# Fitting a nanobody to a helical face of a Klebsiella antirestriction protein

A binder for this site on an antirestriction protein from Klebsiella has to reconcile two kinds of chemistry. The largely helical surface exposes aromatic and aliphatic side chains, which favor burial, beside lysines, whose charges are costly to remove from water unless they find polar partners.

Target sequence: MKVKKIPQRQRMSFLPSLFGGYFLTGESFVFGFMDKYAKDYTGGHYEFMKAENGAMYLKPDNGYYLSLPNYFNEVISADFCGIIATSYALNWLIHKAHIKGNDQLFNLLLDRNQKLNDYIGTFKDKDYDLVKFAIN

Starting nanobody (VHH) sequence: QVQLQESGGGLVQAGGSLRLSCAASGSILSKYNVDWDRQAPGKQRELVATISPRGYTYYADSVKGRFTISRDNAKNTVYLQMNSLKPEDTAVYYCNAYRPGLNLGEDDYWGQGTQVTVSS

Predicted starting complex, target first:
């Protein structure tokens, strides 16, 4: 499945399309996730990525060693770091939309999460298992 | 555990100003993203303003240019300065401090809310 880089000038259409009205919160979650769990991470530039099925994620500048509380401990590519961090951001925001009673946001985020999971489902067996372990 | 307390709400005439405070105890807010949300009767809760640990801010279009979110790390407090208030700003305002984590609800704290009422 092809993945396109979306230009930075489209930030104000890309981020709301991914995270709805809480898009600054969603973006901040991705940055905070990488800051907390990626070894030697010091910030940097993020690309906006969109797959043919409509899956979207933020991609950091590099791959990193991710160390997660669920015992995931691996060196991970830039694309997979972004996919993992975006998956956690979507799940976190889905929970917030639910407890806030915001059905419109909840349904948007569920759709985006499903598209990202469908994209992960196209990965080769080793990559699929790796990413699924990280996000479970 | 972090406990958040909002204050500074009240009744104000249209065009007036209020400053809301979100004070924390039990942990340091400087490491947290802090949002101000509001909820008017019969409406869904909406994001008003946010400030990141690095100081980046964002505002809903409906309040941009009128509201300012700020952080005072020495006082462990986040403020929402609300100027040029309109009746449409009438709502309960909530502060929310959170930090990313794998477990849902972990490092995610809410205040009890403070009422803002803007009369014509």
């Amino acid at each position: 499945m092809k993945v396109k880089k979306i230009p930075q000038r489209q930030r104000m259409s890309f981020l709301p399309s991914l995270f709805g009205g809480y898009f600054l919160t969603g973006e901040s979650f991705v940055f905070g996730f990488m800051d907390k769990y990626a070894k030697d991470y010091t910030g940097g530039h993020y690309e906006f990525m969109k797959a043919e099925n409509g899956a979207m994620y933020l991609k950091p500048d590099n791959g990193y060693y991710l160390s997660l509380p669920n015992y995931f401990n691996e060196v991970i590519s830039a694309d997979f770091c972004g996919i993992i961090a975006t998956s956690y951001a979507l799940n976190w925001l889905i929970h917030k939309a639910h407890i806030k009673g915001n059905d419109q946001l909840f349904n948007l985020l569920l759709d985006r999460n499903q598209k990202l999971n469908d994209y992960i489902g196209t990965f080769k067996d080793k990559d699929y298992d790796l990413v699924k372990f990280a996000i479970n | 555990q972090v406990q958040l307390q909002e204050s500074g709400g009240g009744l104000v005439q249209a065009g007036g100003s209020l400053r809301l405070s979100c004070a924390a105890s039990g942990s340091i807010l400087s490491k947290y993203n802090v949002d101000w949300d509001r909820q008017a009767p019969g409406k869904q809760r909406e994001l008003v303003a946010t400030i990141s640990p690095r100081g980046y801010t964002y505002y809903a279009d409906s309040v941009k240019g009128r509201f300012t979110i700020s952080r005072d790390n020495a006082k462990n407090t986040v403020y929402l300065q609300m100027n040029s208030l309109k009746p449409e700003d009438t709502a309960v305002y909530y502060c929310n401090a959170y930090r990313p984590g794998l477990n849902l609800g972990e490092d995610d704290y809410w205040g009890q809310g403070t009422q803002v009422t803007v009369s014509s």

Residues are numbered sequentially along each chain, not by an antibody scheme. All structures and changes in binding described here come from computation, not experiment.

In the starting model, the binder's third complementarity-determining region (CDR3) supplies most of the interface, lying against the target's Phe29, Tyr37, Tyr88 and Trp92 and making polar contacts with its Lys96. CDR1 reaches target Thr25, CDR2 meets target Phe23 and Leu24, and the framework touches target Tyr22 and Lys100. Each trial applies replacements chosen by a script to the best design so far.

## Trial 1

The CDR3 pair p.Asn96Ser + p.Pro100Asn is predicted to bind far worse than the starting design, which stays in place. Binder Asn96 originally hydrogen-bonds to target Lys96, while binder Pro100 rests against target Phe29, Gly32 and Phe33. The variant cannot be placed reliably on the target. Serine may be too short, and asparagine lacks proline's rigid, nonpolar ring, but their effects cannot be separated.

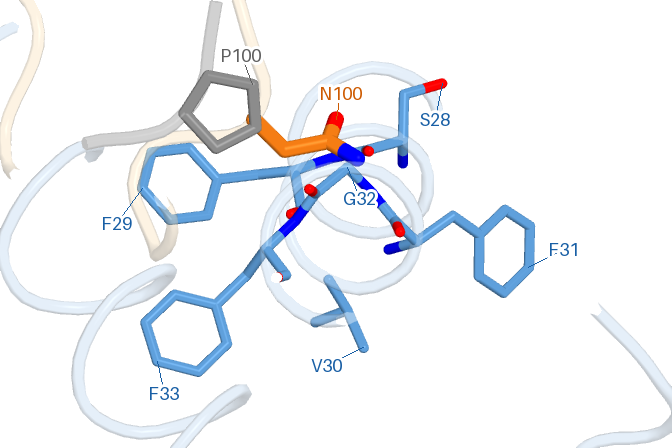
The p.Pro100Asn variant on the earlier pose, with the old side chain gray, the new one orange and target residues Ser28 to Phe33 blue. Only one of the repeated predictions is pictured each time, with dashes for its possible hydrogen bonds; a bond that most other predictions lack is treated as absent in the text.

## Trial 2

With p.Leu104Gln in CDR3, computed binding is essentially unchanged, and leucine is retained. Glutamine preserves the contact with target His95 and adds a hydrogen bond to the backbone of target Asn91, while binder Tyr56 settles against target Leu24. The new bond may only repay the cost of taking the amide out of water.

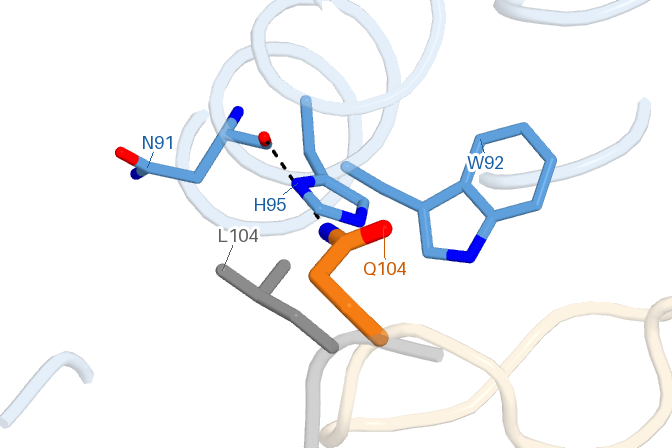
The replacement p.Leu104Gln beside target Asn91, Trp92 and His95.

## Trial 3

In CDR2, p.Tyr56Ser + p.Thr57Val is predicted to stabilize the complex, and both replacements are carried forward. The tyrosine has no persistent partner, whereas serine sits against target Leu24. Valine, like the threonine before it, only grazes that leucine. A smaller residue at 56 may let the loop fit more closely, although valine could also contribute through the loop's conformation.

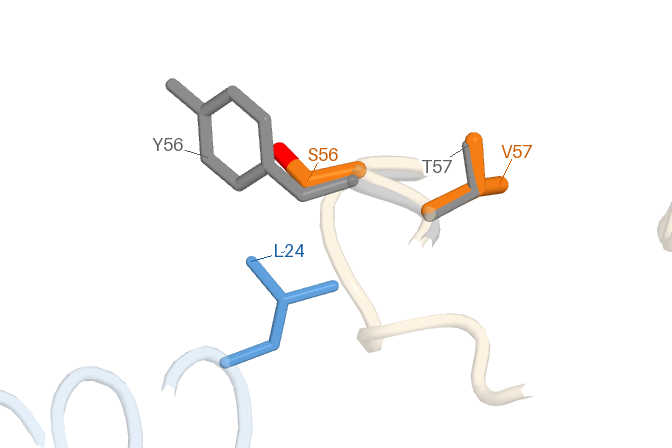
The pair p.Tyr56Ser + p.Thr57Val near target Leu24, with the old binder laid onto the new pose.

## Trial 4

The variant p.Ser56Lys + p.Tyr98Pro scores far below the best design so far and is discarded. Binder Tyr98, in CDR3, hydrogen-bonds to target Thr25 and lies against it and target Trp92 and Lys96. Proline removes the aromatic ring and hydroxyl and constrains the backbone, while lysine introduces charge where the binder meets target Leu24. Either could explain why no dependable binding mode emerges.

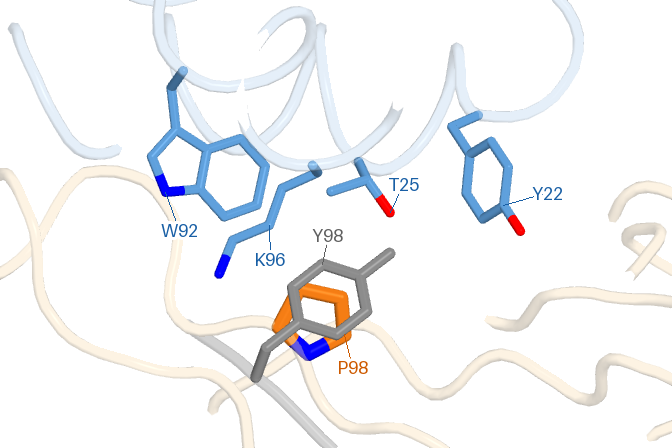
The replacement p.Tyr98Pro with target Tyr22, Thr25, Trp92 and Lys96.

## Trial 5

Computed binding goes down sharply with p.Thr50Met + p.Asn96Tyr, so neither is kept. Binder Thr50, in CDR2, only brushes target Leu24 and Thr25, and binder Asn96 bonds to target Lys96. Both new side chains are larger, which suggests crowding, but the variant's placement is too uncertain to confirm it.

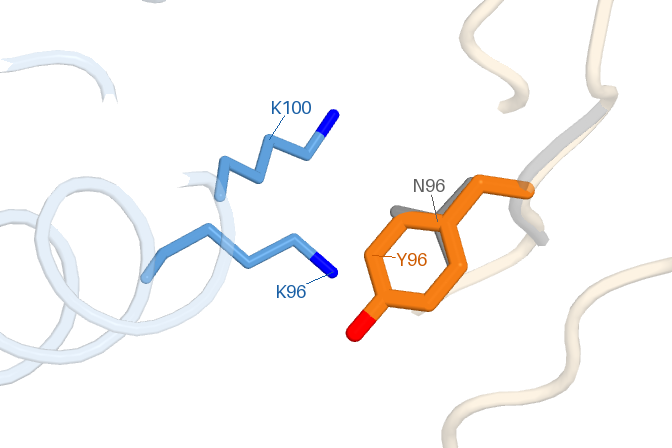
The p.Asn96Tyr variant on the earlier pose, beside target Lys96 and Lys100.

## Trial 6

The combination p.Asp35Glu + p.Val57Pro is predicted to bind worse and is set aside. Glutamate in CDR1 preserves the salt bridge that aspartate makes with target Lys100 and also reaches target Tyr22, but the binder's framework Asp37 loses its packing against that lysine. Proline remains marginal to target Leu24. The longer acid may disturb the fit around the lysine, or proline may strain CDR2.

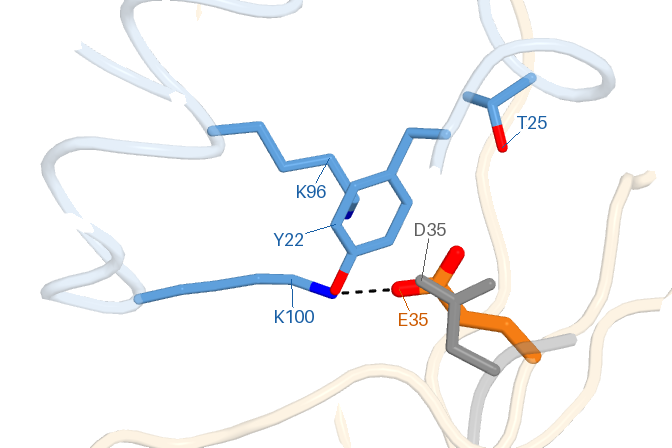
The replacement p.Asp35Glu among target Tyr22, Thr25, Lys96 and Lys100.

## Trial 7

Together, p.Leu104Tyr + p.Asp108Pro are predicted to destabilize the complex severely and are dropped. Beforehand, binder Leu104 lies against target Trp92 and His95, and binder Asp108 forms a salt bridge with target Lys96. Afterward, the model finds no convincing arrangement. Losing the charge while restricting the CDR3 backbone is a plausible cause, though tyrosine's part is unresolved.

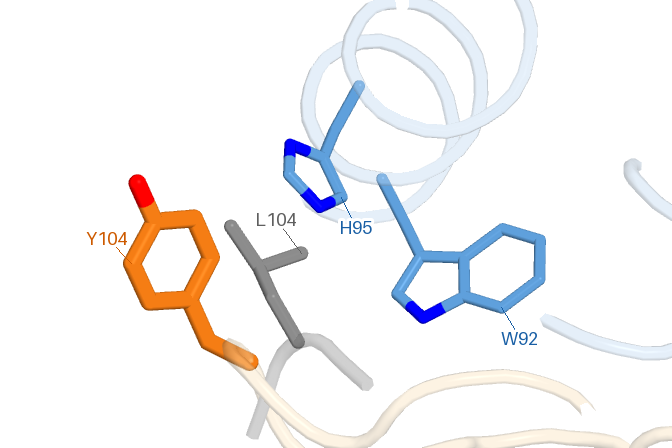
The p.Leu104Tyr variant on the earlier pose, next to target Trp92 and His95.

## Trial 8

The CDR2 variant p.Ser56Met + p.Tyr58Trp scores about level with the best design so far and is not adopted. Methionine touches target Leu24 as serine does. Tryptophan keeps tyrosine's contacts with target Gly21 and Phe23 but loses Leu24. The added bulk finds no new partner, which may be why it brings no benefit.

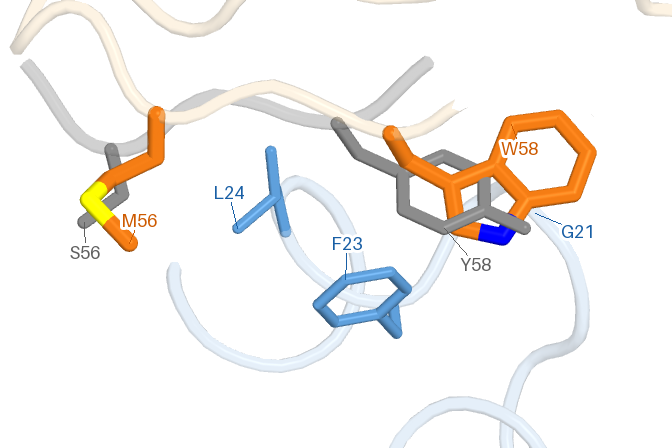
The pair p.Ser56Met + p.Tyr58Trp with target Gly21, Phe23 and Leu24.

## Trial 9

A design carrying p.Asp35Trp + p.Val57His is predicted to bind much worse and is rejected. Tryptophan cannot reproduce the salt bridge from binder Asp35 to target Lys100, and it needs far more room. Because binder Val57 hardly reaches target Leu24, position 35 is the likelier cause, although there is no reliable model of this complex to check.

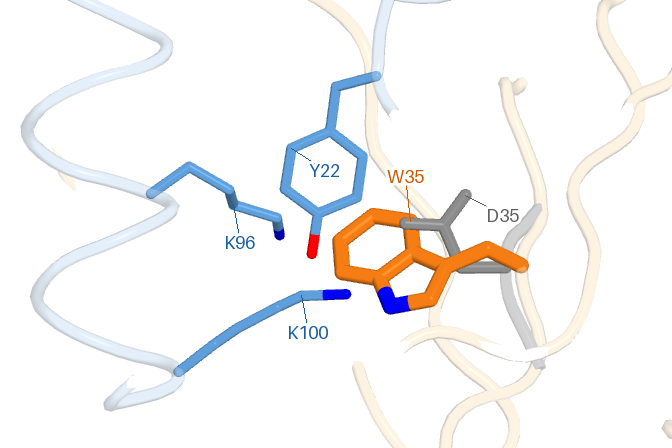
The p.Asp35Trp variant on the earlier pose, with target Tyr22, Lys96 and Lys100.

## Trial 10

With p.Asn33Leu in CDR1, computed binding goes up greatly, making this the best design so far. Asparagine only skims target Ser28, whereas leucine fits against both target Thr25 and Ser28. Even these polar residues offer carbon surface, and covering it with a nonpolar side chain probably explains the gain. The improvement belongs to this replacement alone and comes despite a lost hydrogen bond between binder Gln44 and target Asp103.

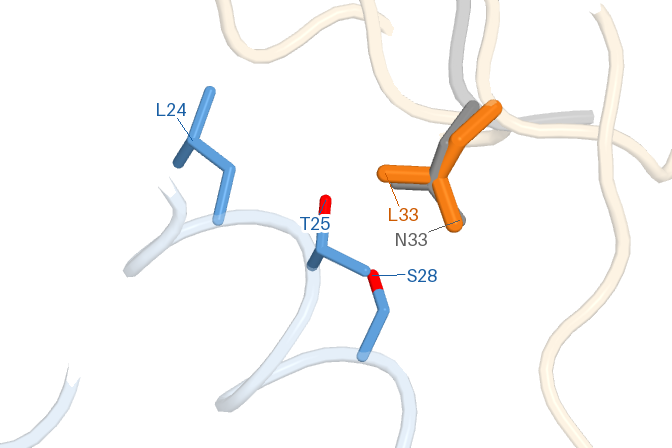
The replacement p.Asn33Leu beside target Leu24, Thr25 and Ser28.

## Trial 11

The CDR3 pair p.Tyr98Glu + p.Pro100Phe scores below the best design so far and is not retained. Glutamate keeps the hydrogen bond to target Thr25 and gains a salt bridge with target Lys96, while phenylalanine spreads over target Phe29, Gly32, Phe33, Tyr37 and Tyr88. However, both positions lose target Trp92, which binder Asp108 now touches, and binder Asp35 loses its bridge to target Lys100. These losses, perhaps with the cost of burying an acid, appear to outweigh the new contacts.

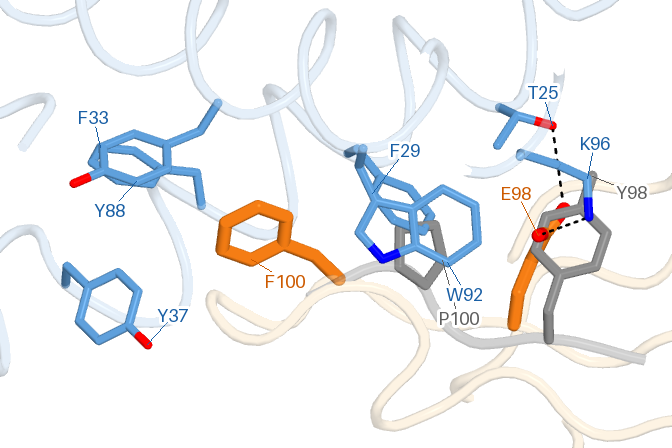
The pair p.Tyr98Glu + p.Pro100Phe among target Thr25, Phe29, Phe33, Tyr37, Tyr88, Trp92 and Lys96.

## Trial 12

Predicted binding holds steady with p.Val57Thr + p.Leu102Pro, and the best design so far stands. Binder position 57 stays at the fringe of target Leu24. In CDR3, Leu102 contacts target Phe33, Tyr37, Pro69 and Tyr88, of which proline keeps only Tyr37. New framework contacts, from binder Gln44 to target Asp103 and binder Leu47 to target Gly21, may compensate.

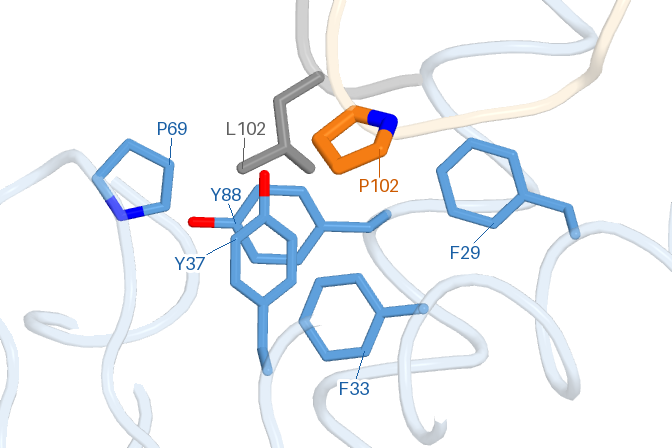
The replacement p.Leu102Pro with target Phe29, Phe33, Tyr37, Pro69 and Tyr88.

## Trial 13

Introducing p.Leu102Ile + p.Asp108Phe is predicted to destabilize the complex greatly, and neither goes forward. Isoleucine keeps most of leucine's partners, losing target Phe33. Phenylalanine trades the salt bridge with target Lys96 for packing against that lysine and target Ile99. Binder Asn96 also loses its hydrogen bond, and binder Trp110 leaves target Lys100. Although binder Asp35 gains a bridge to target Lys96, disruption around the lysines seems the likeliest explanation.

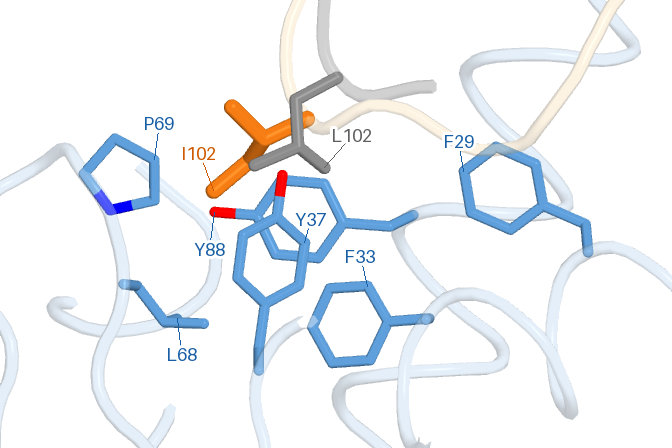
The replacement p.Leu102Ile among target Phe29, Phe33, Tyr37, Leu68, Pro69 and Tyr88.

## Trial 14

The CDR1 variant p.Lys31Ile + p.Leu33Phe is predicted to bind better and becomes the best design so far. Phenylalanine retains target Thr25 and Ser28 and extends to target Leu24, which binder Tyr58 relinquishes. Binder Leu47 and Pro100 gain contacts with target Gly21 and Thr25, respectively. Neither residue at binder position 31 engages the target steadily, so the broader ring is the more evident explanation, though it is not tested alone.

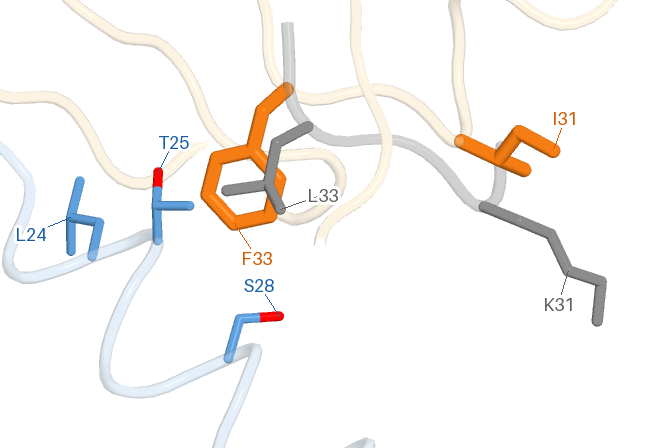
The pair p.Lys31Ile + p.Leu33Phe with target Leu24, Thr25 and Ser28.

## Trial 15

After p.Ser56Arg + p.Asn96Ala, computed binding goes down, and the variant is discarded. Arginine stays against target Leu24 and forms a salt bridge with target Glu27, but it also approaches the positive charge of target Arg11. Alanine gives up the hydrogen bond to target Lys96. Repulsion, the missing bond or both may outweigh the new ion pair.

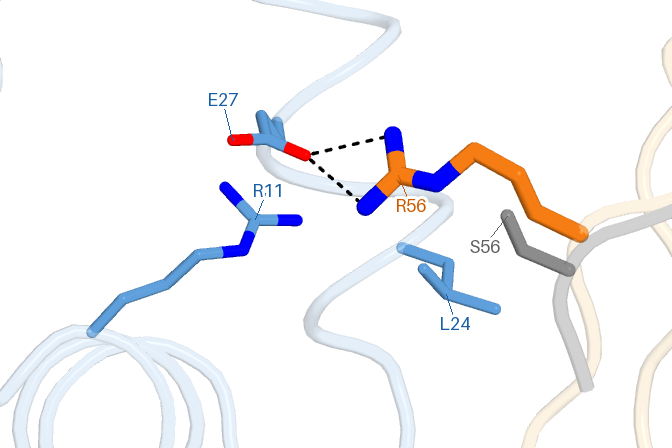
The replacement p.Ser56Arg near target Arg11, Leu24 and Glu27.

## Trial 16

The combination p.Asp35Trp + p.Asn96Gln scores far below the best design so far, which is retained. It alters the binder's partners for both target Lys100 and Lys96, and no trustworthy pose results. Glutamine preserves the amide but lengthens its reach. The resemblance to trial 9 points toward tryptophan, without clearing glutamine.

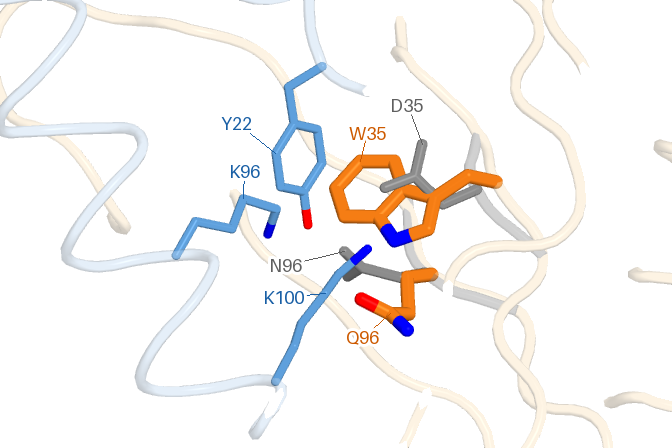
The p.Asp35Trp + p.Asn96Gln variant on the earlier pose, beside target Tyr22, Lys96 and Lys100.

## Trial 17

With p.Phe33Thr + p.Tyr98Gly, the nanobody is predicted to bind worse, so both rings stay. Threonine holds target Thr25 and Ser28 but not Leu24, and glycine reduces tyrosine's interactions to a faint touch on target Trp92. The binder shifts, and its Leu47 and Tyr58 leave target Gly21. New hydrogen bonds from binder Asp35 to target Thr25 and binder Asp37 to target Tyr22 apparently cannot replace the lost packing.

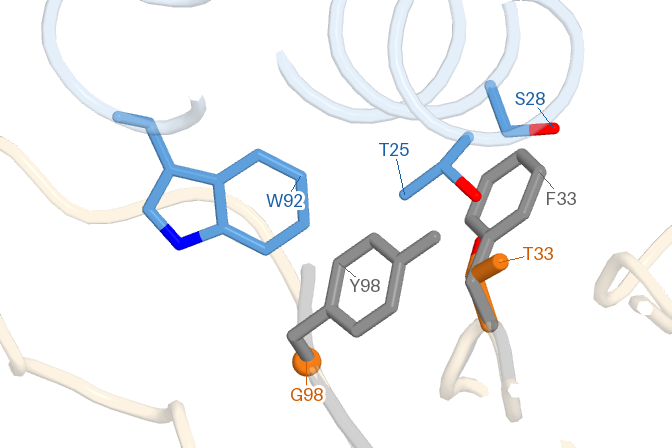
The pair p.Phe33Thr + p.Tyr98Gly near target Thr25, Ser28 and Trp92, with the old binder laid onto the new pose.

## Trial 18

In CDR3, p.Gly101Met + p.Leu104Trp is predicted to stabilize the complex, and both are kept. Glycine makes only glancing contact with target Phe29 and Trp92, whereas Met101 forms a backbone hydrogen bond to that tryptophan. Binder Trp104 loses leucine's packing against target Trp92 and His95 and finds no lasting substitute. Replacing a flexible glycine may steady the loop, but the contacts explain this gain only in part.

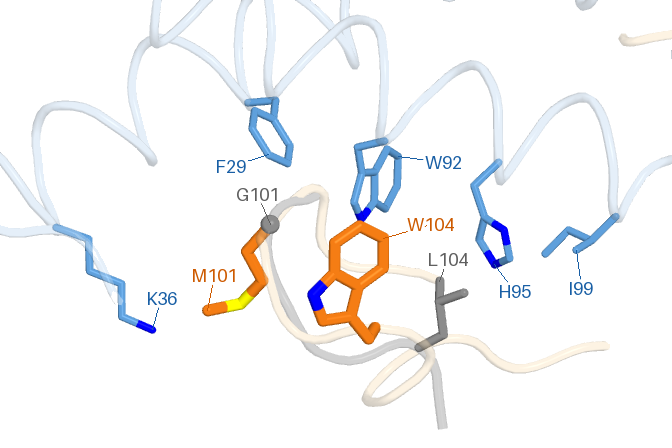
The pair p.Gly101Met + p.Leu104Trp with target Phe29, Lys36, Trp92, His95 and Ile99.

## The resulting design and the preferences of the site

The overall best design comes from trial 18 and is predicted to bind far better than the start, with a confidently modelled interface. It carries p.Lys31Ile + p.Asn33Phe + p.Tyr56Ser + p.Thr57Val + p.Gly101Met + p.Leu104Trp.

Final sequence: QVQLQESGGGLVQAGGSLRLSCAASGSILSIYFVDWDRQAPGKQRELVATISPRGSVYYADSVKGRFTISRDNAKNTVYLQMNSLKPEDTAVYYCNAYRPMLNWGEDDYWGQGTQVTVSS

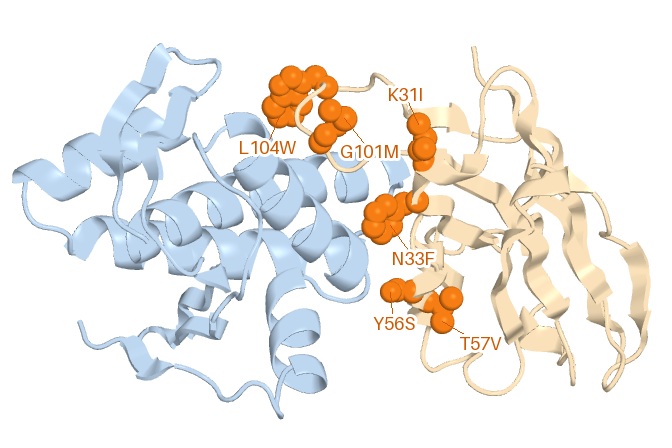
The whole final complex, with the target pale blue, the binder pale orange and side chains that differ from the start as orange spheres.

The predictions favor a sizeable hydrophobic side chain at binder position 33, covering target Thr25 and Ser28 and preferably Leu24. Leucine there provides the only gain traced to a single replacement, and the other preferences rest mostly on paired changes. In CDR3, the favored residues are Tyr98, which combines a hydrogen bond to target Thr25 with packing against target Trp92, and Pro100, which lies against target Phe29.

Around the target's lysines, the predictions favor short polar partners: binder Asp35 and the untested Asp37 for target Lys100, and binder Asn96 and Asp108 for target Lys96. Serine at binder position 56 and methionine at 101 each accompany a gain, while positions 57, 58, 102 and 104 accept some variation.

The changes to avoid, on this computed evidence, are added bulk at binder position 35, a different side chain at 96, loss of the acid at 108 and loss of the aromatic ring at 98. The designs that score best add nonpolar coverage while keeping both target lysines paired with their polar partners.